Biochemist: The target is a cytidine deaminase from Bacillota: MINKEELKNEAIKARELSYSPYSHFKVGAALLTKDGKYIYGANIENSAYGLCLCAERNAIFGAYMQGYKKEDIIALGLVTDSPKLASPCGSCRQVMSELLSHDVPVYMFTLKGEELVKTVEELLPYSFDSDNLDK

The starting minibinder is: DEELIREFVEGGFPYDDVREAYEYYLGEDAEFIRRALQIMAIYAHVAGVSFYDAYEYYRDDPDLLREAVEDFAKYQQ

Structure prediction before any mutation:
Amino acid sequence: MINKEELKNEAIKARELSYSPYSHFKVGAALLTKDGKYIYGANIENSAYGLCLCAERNAIFGAYMQGYKKEDIIALGLVTDSPKLASPCGSCRQVMSELLSHDVPVYMFTLKGEELVKTVEELLPYSFDSDNLDK
Amino acid sequence: DEELIREFVEGGFPYDDVREAYEYYLGEDAEFIRRALQIMAIYAHVAGVSFYDAYEYYRDDPDLLREAVEDFAKYQQ
């Protein structure tokens, strides 16, 4: 069973690992594995904005580097400094689509206690095809 | 000025969003405006929001933006 309060607290801990000297905006992500471990990610910024790496991608890549597979990852928690709920960007949704099972819940939290839960599939509206009408 | 906006448009941000942010900060020196736009681009990227949303975030918290711009100079030494 997923303990969402524990997941939130782990994402808050992960947020402290952020390297965000440019935006002053911290994002924390925690992946829960089926063996009960948490893999942390946080935003790592670069002054060239296209080289910034978001918290959720850092966590997912970290899990894969530690030998976890798609089926081993059962939840993702995300917390940001924003007073409004934030969702993963398009690039992060694409990475989630490939590297996480589509039924994995993604918990989005604010530091003020707001929450929203969507599965990976629910975060991926129609993805582009190479041909919209042809398969 | 127009060249600065173009840099961010070439980076994939909508012209109208970048132009609105640029115009809001007219009156600041050029270095401040350049850094503010860079910070907004970084925020948009890491938060997964539009450039306009990033602009609103910092517009609503100008002390945060000014602190971030000042700190930007420290990290680029």

Where do they meet?

Structural biologist: Mostly on target loops. The binder's third helix lies against target Tyr22, Phe25, Tyr49 and Cys52, and its fifth against Pro21, Tyr22 and His24. All structures and binding effects here come from computation rather than measurement.

Biochemist: Call the best design so far the parent. The first mutant has proline in place of Ala47, which touches target Phe25, and phenylalanine in place of Tyr58, which hydrogen-bonds to target Ser23's backbone. Keep, cut, or indifferent?

Structural biologist: Cut; predicted binding worsens, and no reliable pose emerges. Proline may disturb the helix, and phenylalanine lacks the bonding hydroxyl.

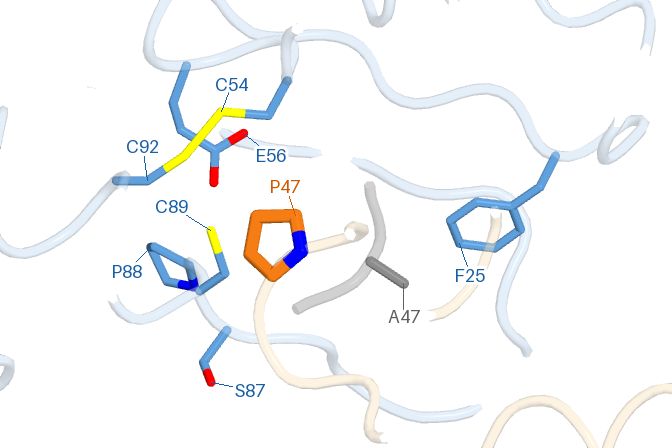
Proline in place of Ala47, overlaid on the parent's pose near target Phe25 and Ser87, with the old side chain gray, the new orange and the target blue. Dashes in these pictures mark polar contacts in a single prediction; the text goes by what most predictions agree on, which may be fewer bonds.

Biochemist: Now tryptophan in place of Phe72, against target Tyr22 and Ser47, and methionine in place of Tyr75, against target Pro21 and Tyr22. Any binding penalty?

Structural biologist: None; a large predicted bonus, so this becomes the parent. The partners are unchanged, but a broader ring and a flexible neighbour may fit around target Tyr22 better.

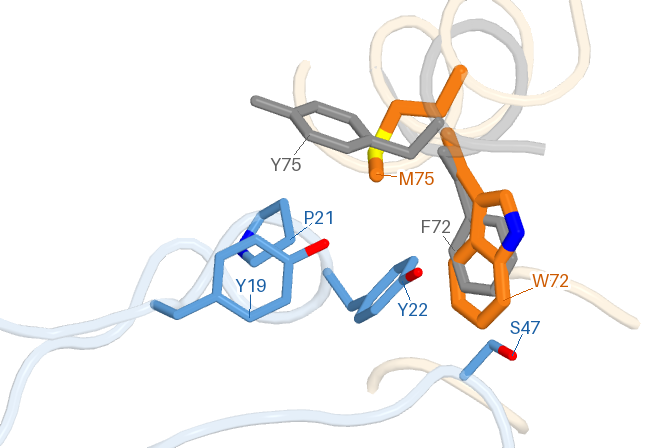
Tryptophan in place of Phe72 and methionine in place of Tyr75, beside target Pro21, Tyr22 and Ser47.

Biochemist: Take arginine in place of Tyr43, on target Phe25, and phenylalanine in place of Ala68, on target His24. Better affinity than the parent?

Structural biologist: No, poorer predicted affinity. Arginine only grazes target Ser23 and Phe25. Phenylalanine reaches Ser23 as well as His24, but binder Tyr58 loses its hydrogen bond and Leu64 its contact, suggesting crowding.

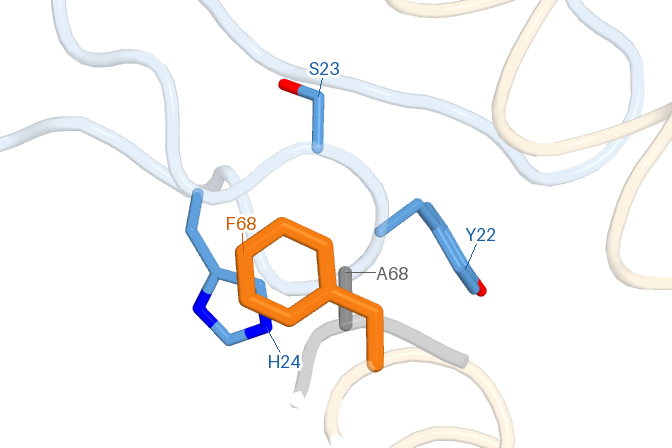
Phenylalanine in place of Ala68, by target Ser23 and His24.

Biochemist: Give me a call on serine in place of Asp1, which has no steady contact, with phenylalanine in place of Trp72 and tyrosine in place of Met75, both on target Tyr22.

Structural biologist: Cut; modelled binding worsens. Serine makes no contact either, and the restored rings keep the same partners, again suggesting that tryptophan and methionine together fit better.

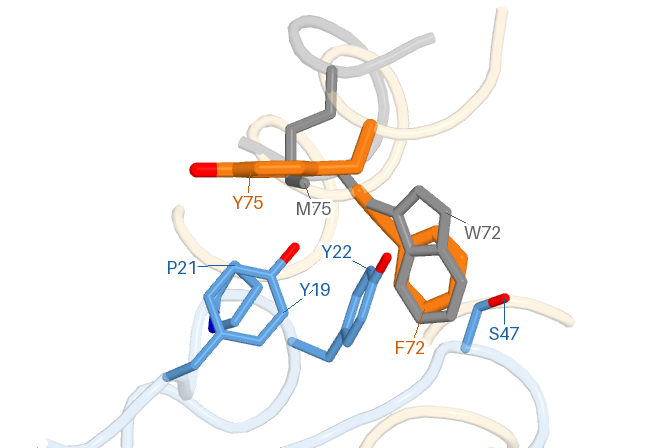
Phenylalanine in place of Trp72 and tyrosine in place of Met75, around target Pro21 and Tyr22.

Biochemist: Any penalty from leucine in place of Phe13, lysine in place of Ile39 and alanine in place of Tyr58? The originals respectively touch target Tyr49, brush Tyr22 and Ser23, and bond to Ser23.

Structural biologist: Yes, a large predicted penalty, with no dependable pose. Removing aromatic rings and adding charge beside the interface could each contribute.

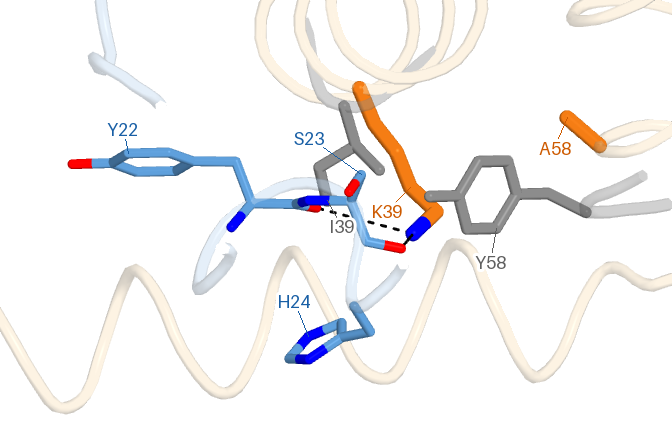
Lysine in place of Ile39 and alanine in place of Tyr58, near target Tyr22, Ser23 and His24.

Biochemist: Next, tyrosine in place of Glu31, which has no steady contact, and isoleucine in place of His45, which hydrogen-bonds to target Arg57 and Cys52's backbone. Does affinity beat the parent's?

Structural biologist: Yes, better computed affinity, and both swaps carry forward. Tyrosine makes no steady contact, while isoleucine gives up those bonds to lie against target Tyr49. Covering that ring may be worth more than polar bonds that compete with water.

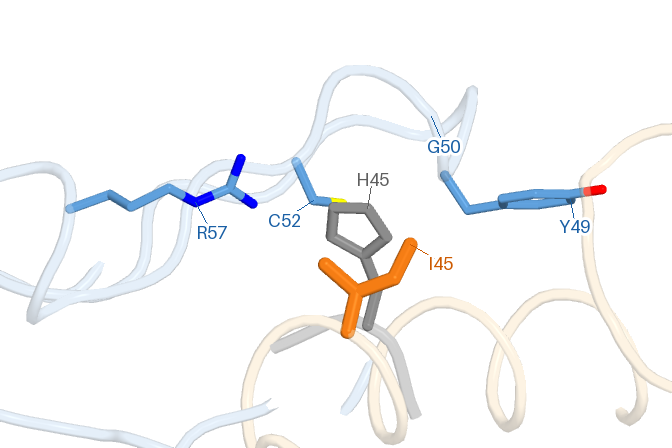
Isoleucine in place of His45, among target Tyr49, Cys52 and Arg57.

Biochemist: Keep or cut isoleucine in place of Val46, on target Asn43, with glutamine in place of Tyr58, the partner of target Ser23?

Structural biologist: Cut; binding is predicted to weaken. Isoleucine adds target Phe25 and Glu45, but glutamine holds no steady contact. The lost hydrogen bond may outweigh the extra packing, or isoleucine may be too bulky.

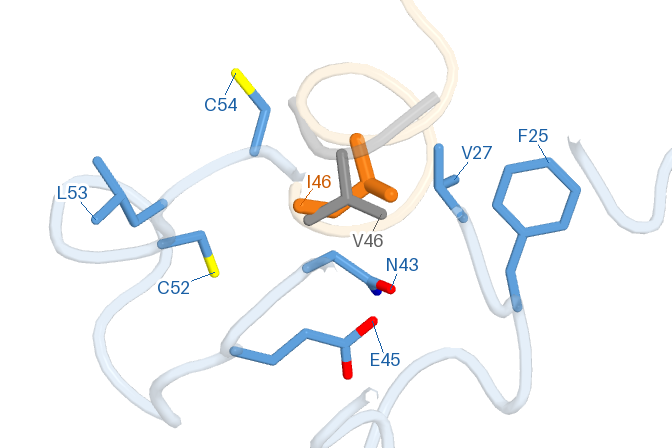
Isoleucine in place of Val46, near target Phe25, Asn43 and Glu45.

Biochemist: Is there a penalty for histidine in place of Ile45, on target Tyr49, plus asparagine in place of Val46, on target Asn43?

Structural biologist: Yes, a heavy one in the predictions. Histidine shifts to target Cys52, while asparagine touches Phe25 and bonds to Glu45. That bond probably cannot repay burying polar groups where nonpolar ones sat.

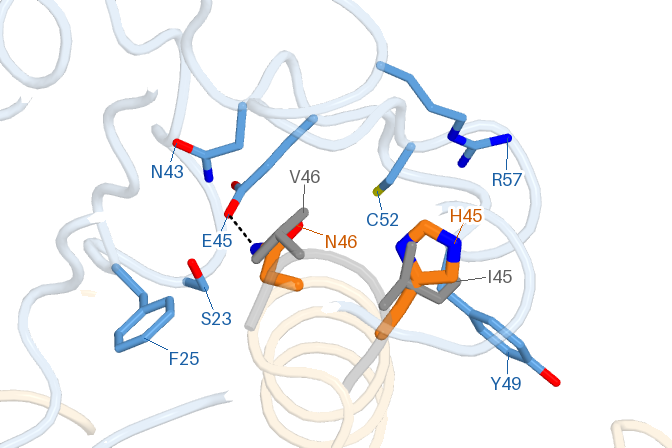
Histidine in place of Ile45 and asparagine in place of Val46, by target Phe25, Glu45 and Cys52.

Biochemist: Does affinity rise with histidine in place of Ile45, on target Tyr49, and glutamate in place of Met75, on target Pro21 and Tyr22?

Structural biologist: No, predicted affinity is far poorer. Histidine again leaves Tyr49 for Cys52. Glutamate keeps methionine's partners and bonds to target Tyr19, but its charge likely suits those rings badly.

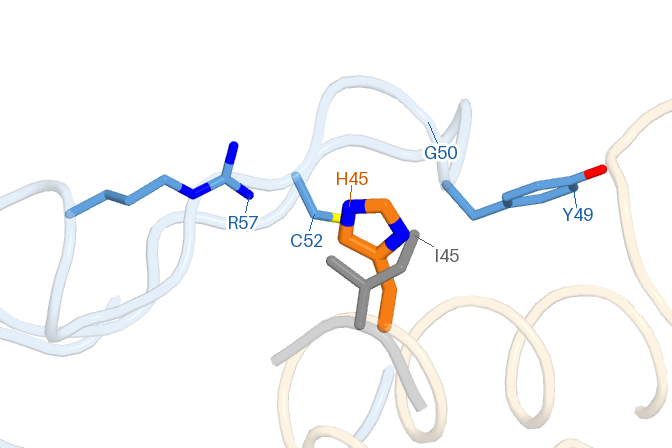
Histidine in place of Ile45, between target Tyr49 and Cys52.

Biochemist: Your call on leucine in place of Ala47, asparagine in place of Tyr57 and glutamate in place of Asp63? The alanine touches target Phe25, the tyrosine Pro83, and the aspartate nothing steadily.

Structural biologist: Keep; predicted binding improves, making this the parent. Leucine nestles among target Val27, Thr80, Ser82 and Ala86, with a backbone-to-backbone hydrogen bond to Ser87. Binder Asn57, Tyr58 and Leu64 now meet target Phe25, binder Tyr43 bonds to target Ser82, and Glu63 stays out of contact. Filling that pocket plausibly helps, though no swap is isolated.

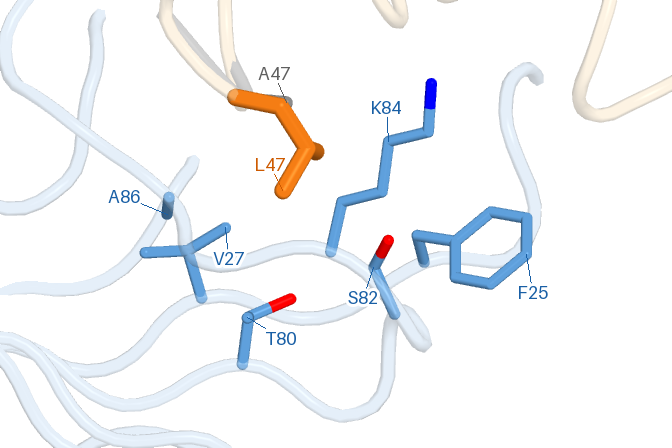
Leucine in place of Ala47, among target Val27, Thr80, Ser82 and Ala86.

Biochemist: Any cost to lysine in place of Gly48, whose backbone bonds to target Ser87, with isoleucine in place of Tyr58, which holds target Ser23 and Phe25?

Structural biologist: Yes, a large computed cost, and the pose becomes uncertain. The loop may need glycine's small size and flexibility, and isoleucine cannot replace tyrosine's hydroxyl.

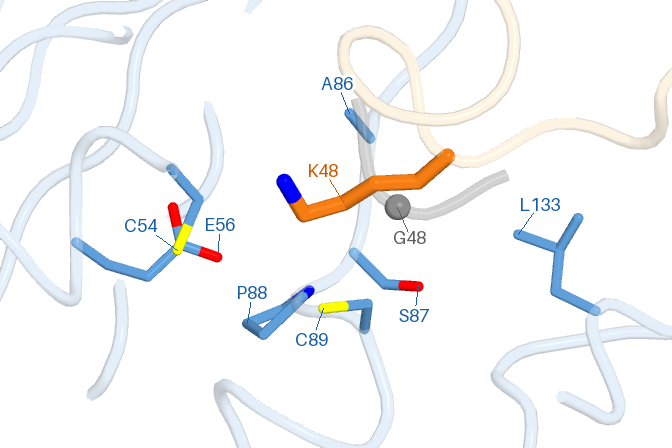
Lysine in place of Gly48, near target Ala86, Ser87 and Pro88.

Biochemist: Try phenylalanine in place of both Tyr43 and Tyr58, which flank target Phe25 and bond to Ser82 and Ser23 respectively. Better affinity?

Structural biologist: No, poorer modelled affinity. Both rings stay on Phe25, but the hydrogen bonds vanish and binder Asn57 loses contact. At least one hydroxyl seems to matter.

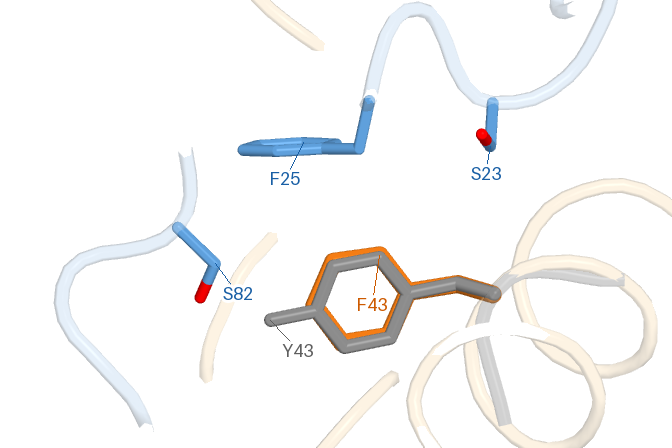
Phenylalanine in place of Tyr43, beside target Ser23, Phe25 and Ser82.

Biochemist: Keep, cut, or indifferent on histidine in place of Ile45, against target Tyr49, with isoleucine in place of Val46, against target Asn43?

Structural biologist: Cut; expected binding worsens. Histidine regains its bonds to target Cys52 and Arg57, and isoleucine adds Glu45, but the Tyr49 contact goes. The drop is smaller than with asparagine at 46, suggesting that position prefers nonpolar groups.

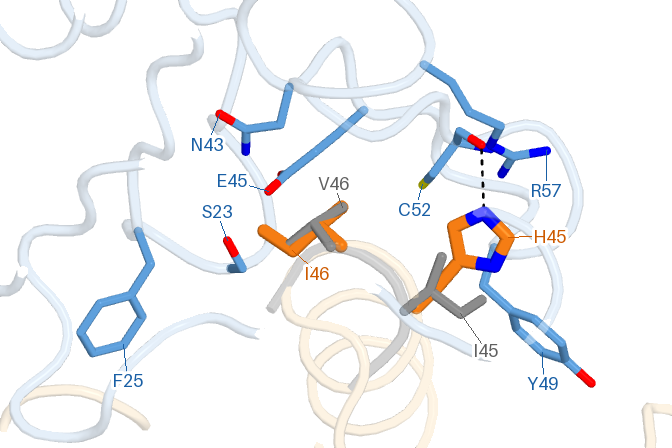
Histidine in place of Ile45 and isoleucine in place of Val46, near target Glu45, Cys52 and Arg57.

Biochemist: Any penalty from leucine in place of Phe13, on target Tyr49, and phenylalanine in place of both Leu47, in the target's Val27 pocket, and Glu56, salt-bridged to target Lys84?

Structural biologist: Yes, a large predicted penalty. Leucine scarcely reaches Tyr49, the salt bridge disappears, and binder Tyr43 loses its bond to target Ser82. Binder Phe47 keeps the pocket contacts and adds target Phe25, so the damage may lie elsewhere.

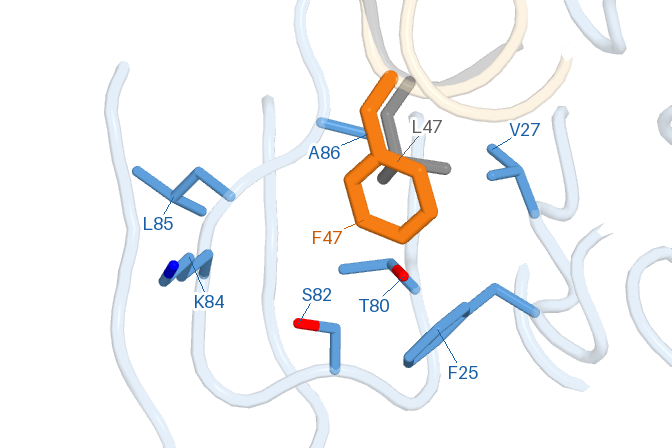
Phenylalanine in place of Leu47, among target Phe25, Val27, Thr80 and Ala86.

Biochemist: Consider glycine in place of both Ala41, on target Tyr49, and Glu56, paired with target Lys84, plus methionine in place of Ile42, amid target Tyr22, Glu45, Tyr49 and Cys52. Better affinity?

Structural biologist: No, far poorer computed affinity. Contact with Tyr49 thins, the salt bridge goes, and methionine trades target Glu45 for Ser47. Glycines may also loosen the helices.

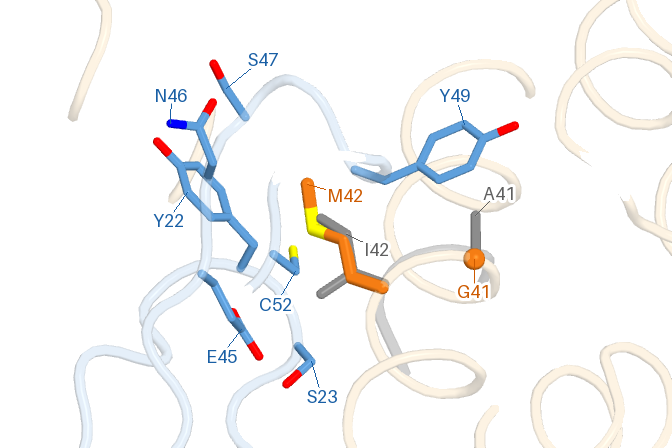
Glycine in place of Ala41 and methionine in place of Ile42, by target Tyr22, Tyr49 and Cys52.

Biochemist: And your call on leucine in place of Tyr43, which contacts target Ser23, Phe25 and Ser82, with proline in place of Met75, on target Pro21 and Tyr22?

Structural biologist: Cut; predicted binding worsens sharply. Leucine keeps its packing but cannot bond to Ser82, and binder Leu47 loses target Val27. Proline makes no steady contact and probably distorts its helix.

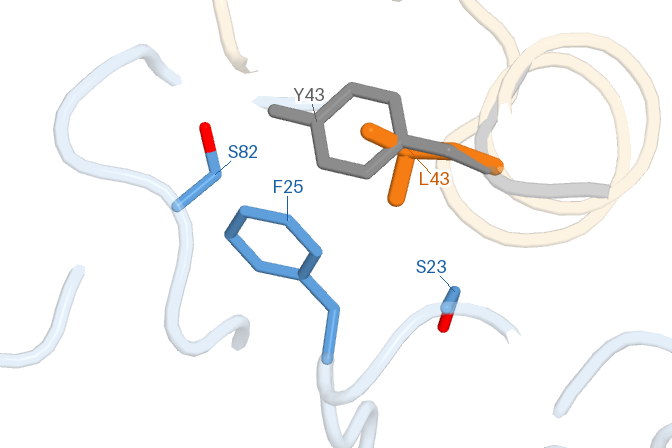
Leucine in place of Tyr43, near target Ser23, Phe25 and Ser82.

Biochemist: Which design comes out best?

Structural biologist: The parent carrying Tyr31, Ile45, Leu47, Asn57, Glu63, Trp72 and Met75. It has a confidently modelled interface and is predicted to bind far better than the start: DEELIREFVEGGFPYDDVREAYEYYLGEDAYFIRRALQIMAIYAIVLGVSFYDAYENYRDDPELLREAVEDWAKMQQ

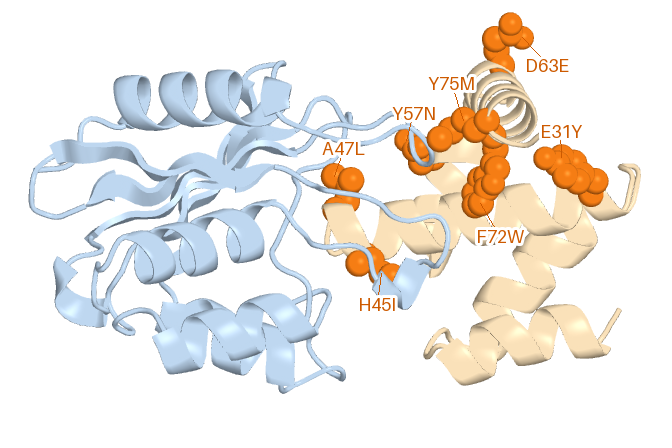
The final complex, with the target pale blue, the binder pale orange and side chains changed from the start as orange spheres.

Biochemist: So what does this target want?

Structural biologist: The predictions favor nonpolar cover for its rings: binder Phe8, Phe13, Ala41, Ile42 and Ile45 around target Tyr49, and binder Trp72 and Met75 over target Tyr22. They favor valine at binder position 46, leucine at 47 to fill the pocket, and glycine at 48 beside target Ser87. Binder Tyr43 and Tyr58 supply both rings and hydrogen bonds, while Asp53 and Glu56 pair with target Lys84.

Because the swaps came in groups, each preference is an inference. On that footing, the predictions argue against polar or charged residues at binder positions 45, 46 and 75, bulk at 68, new prolines or glycines in the contacting helices, and giving up those tyrosine hydroxyls.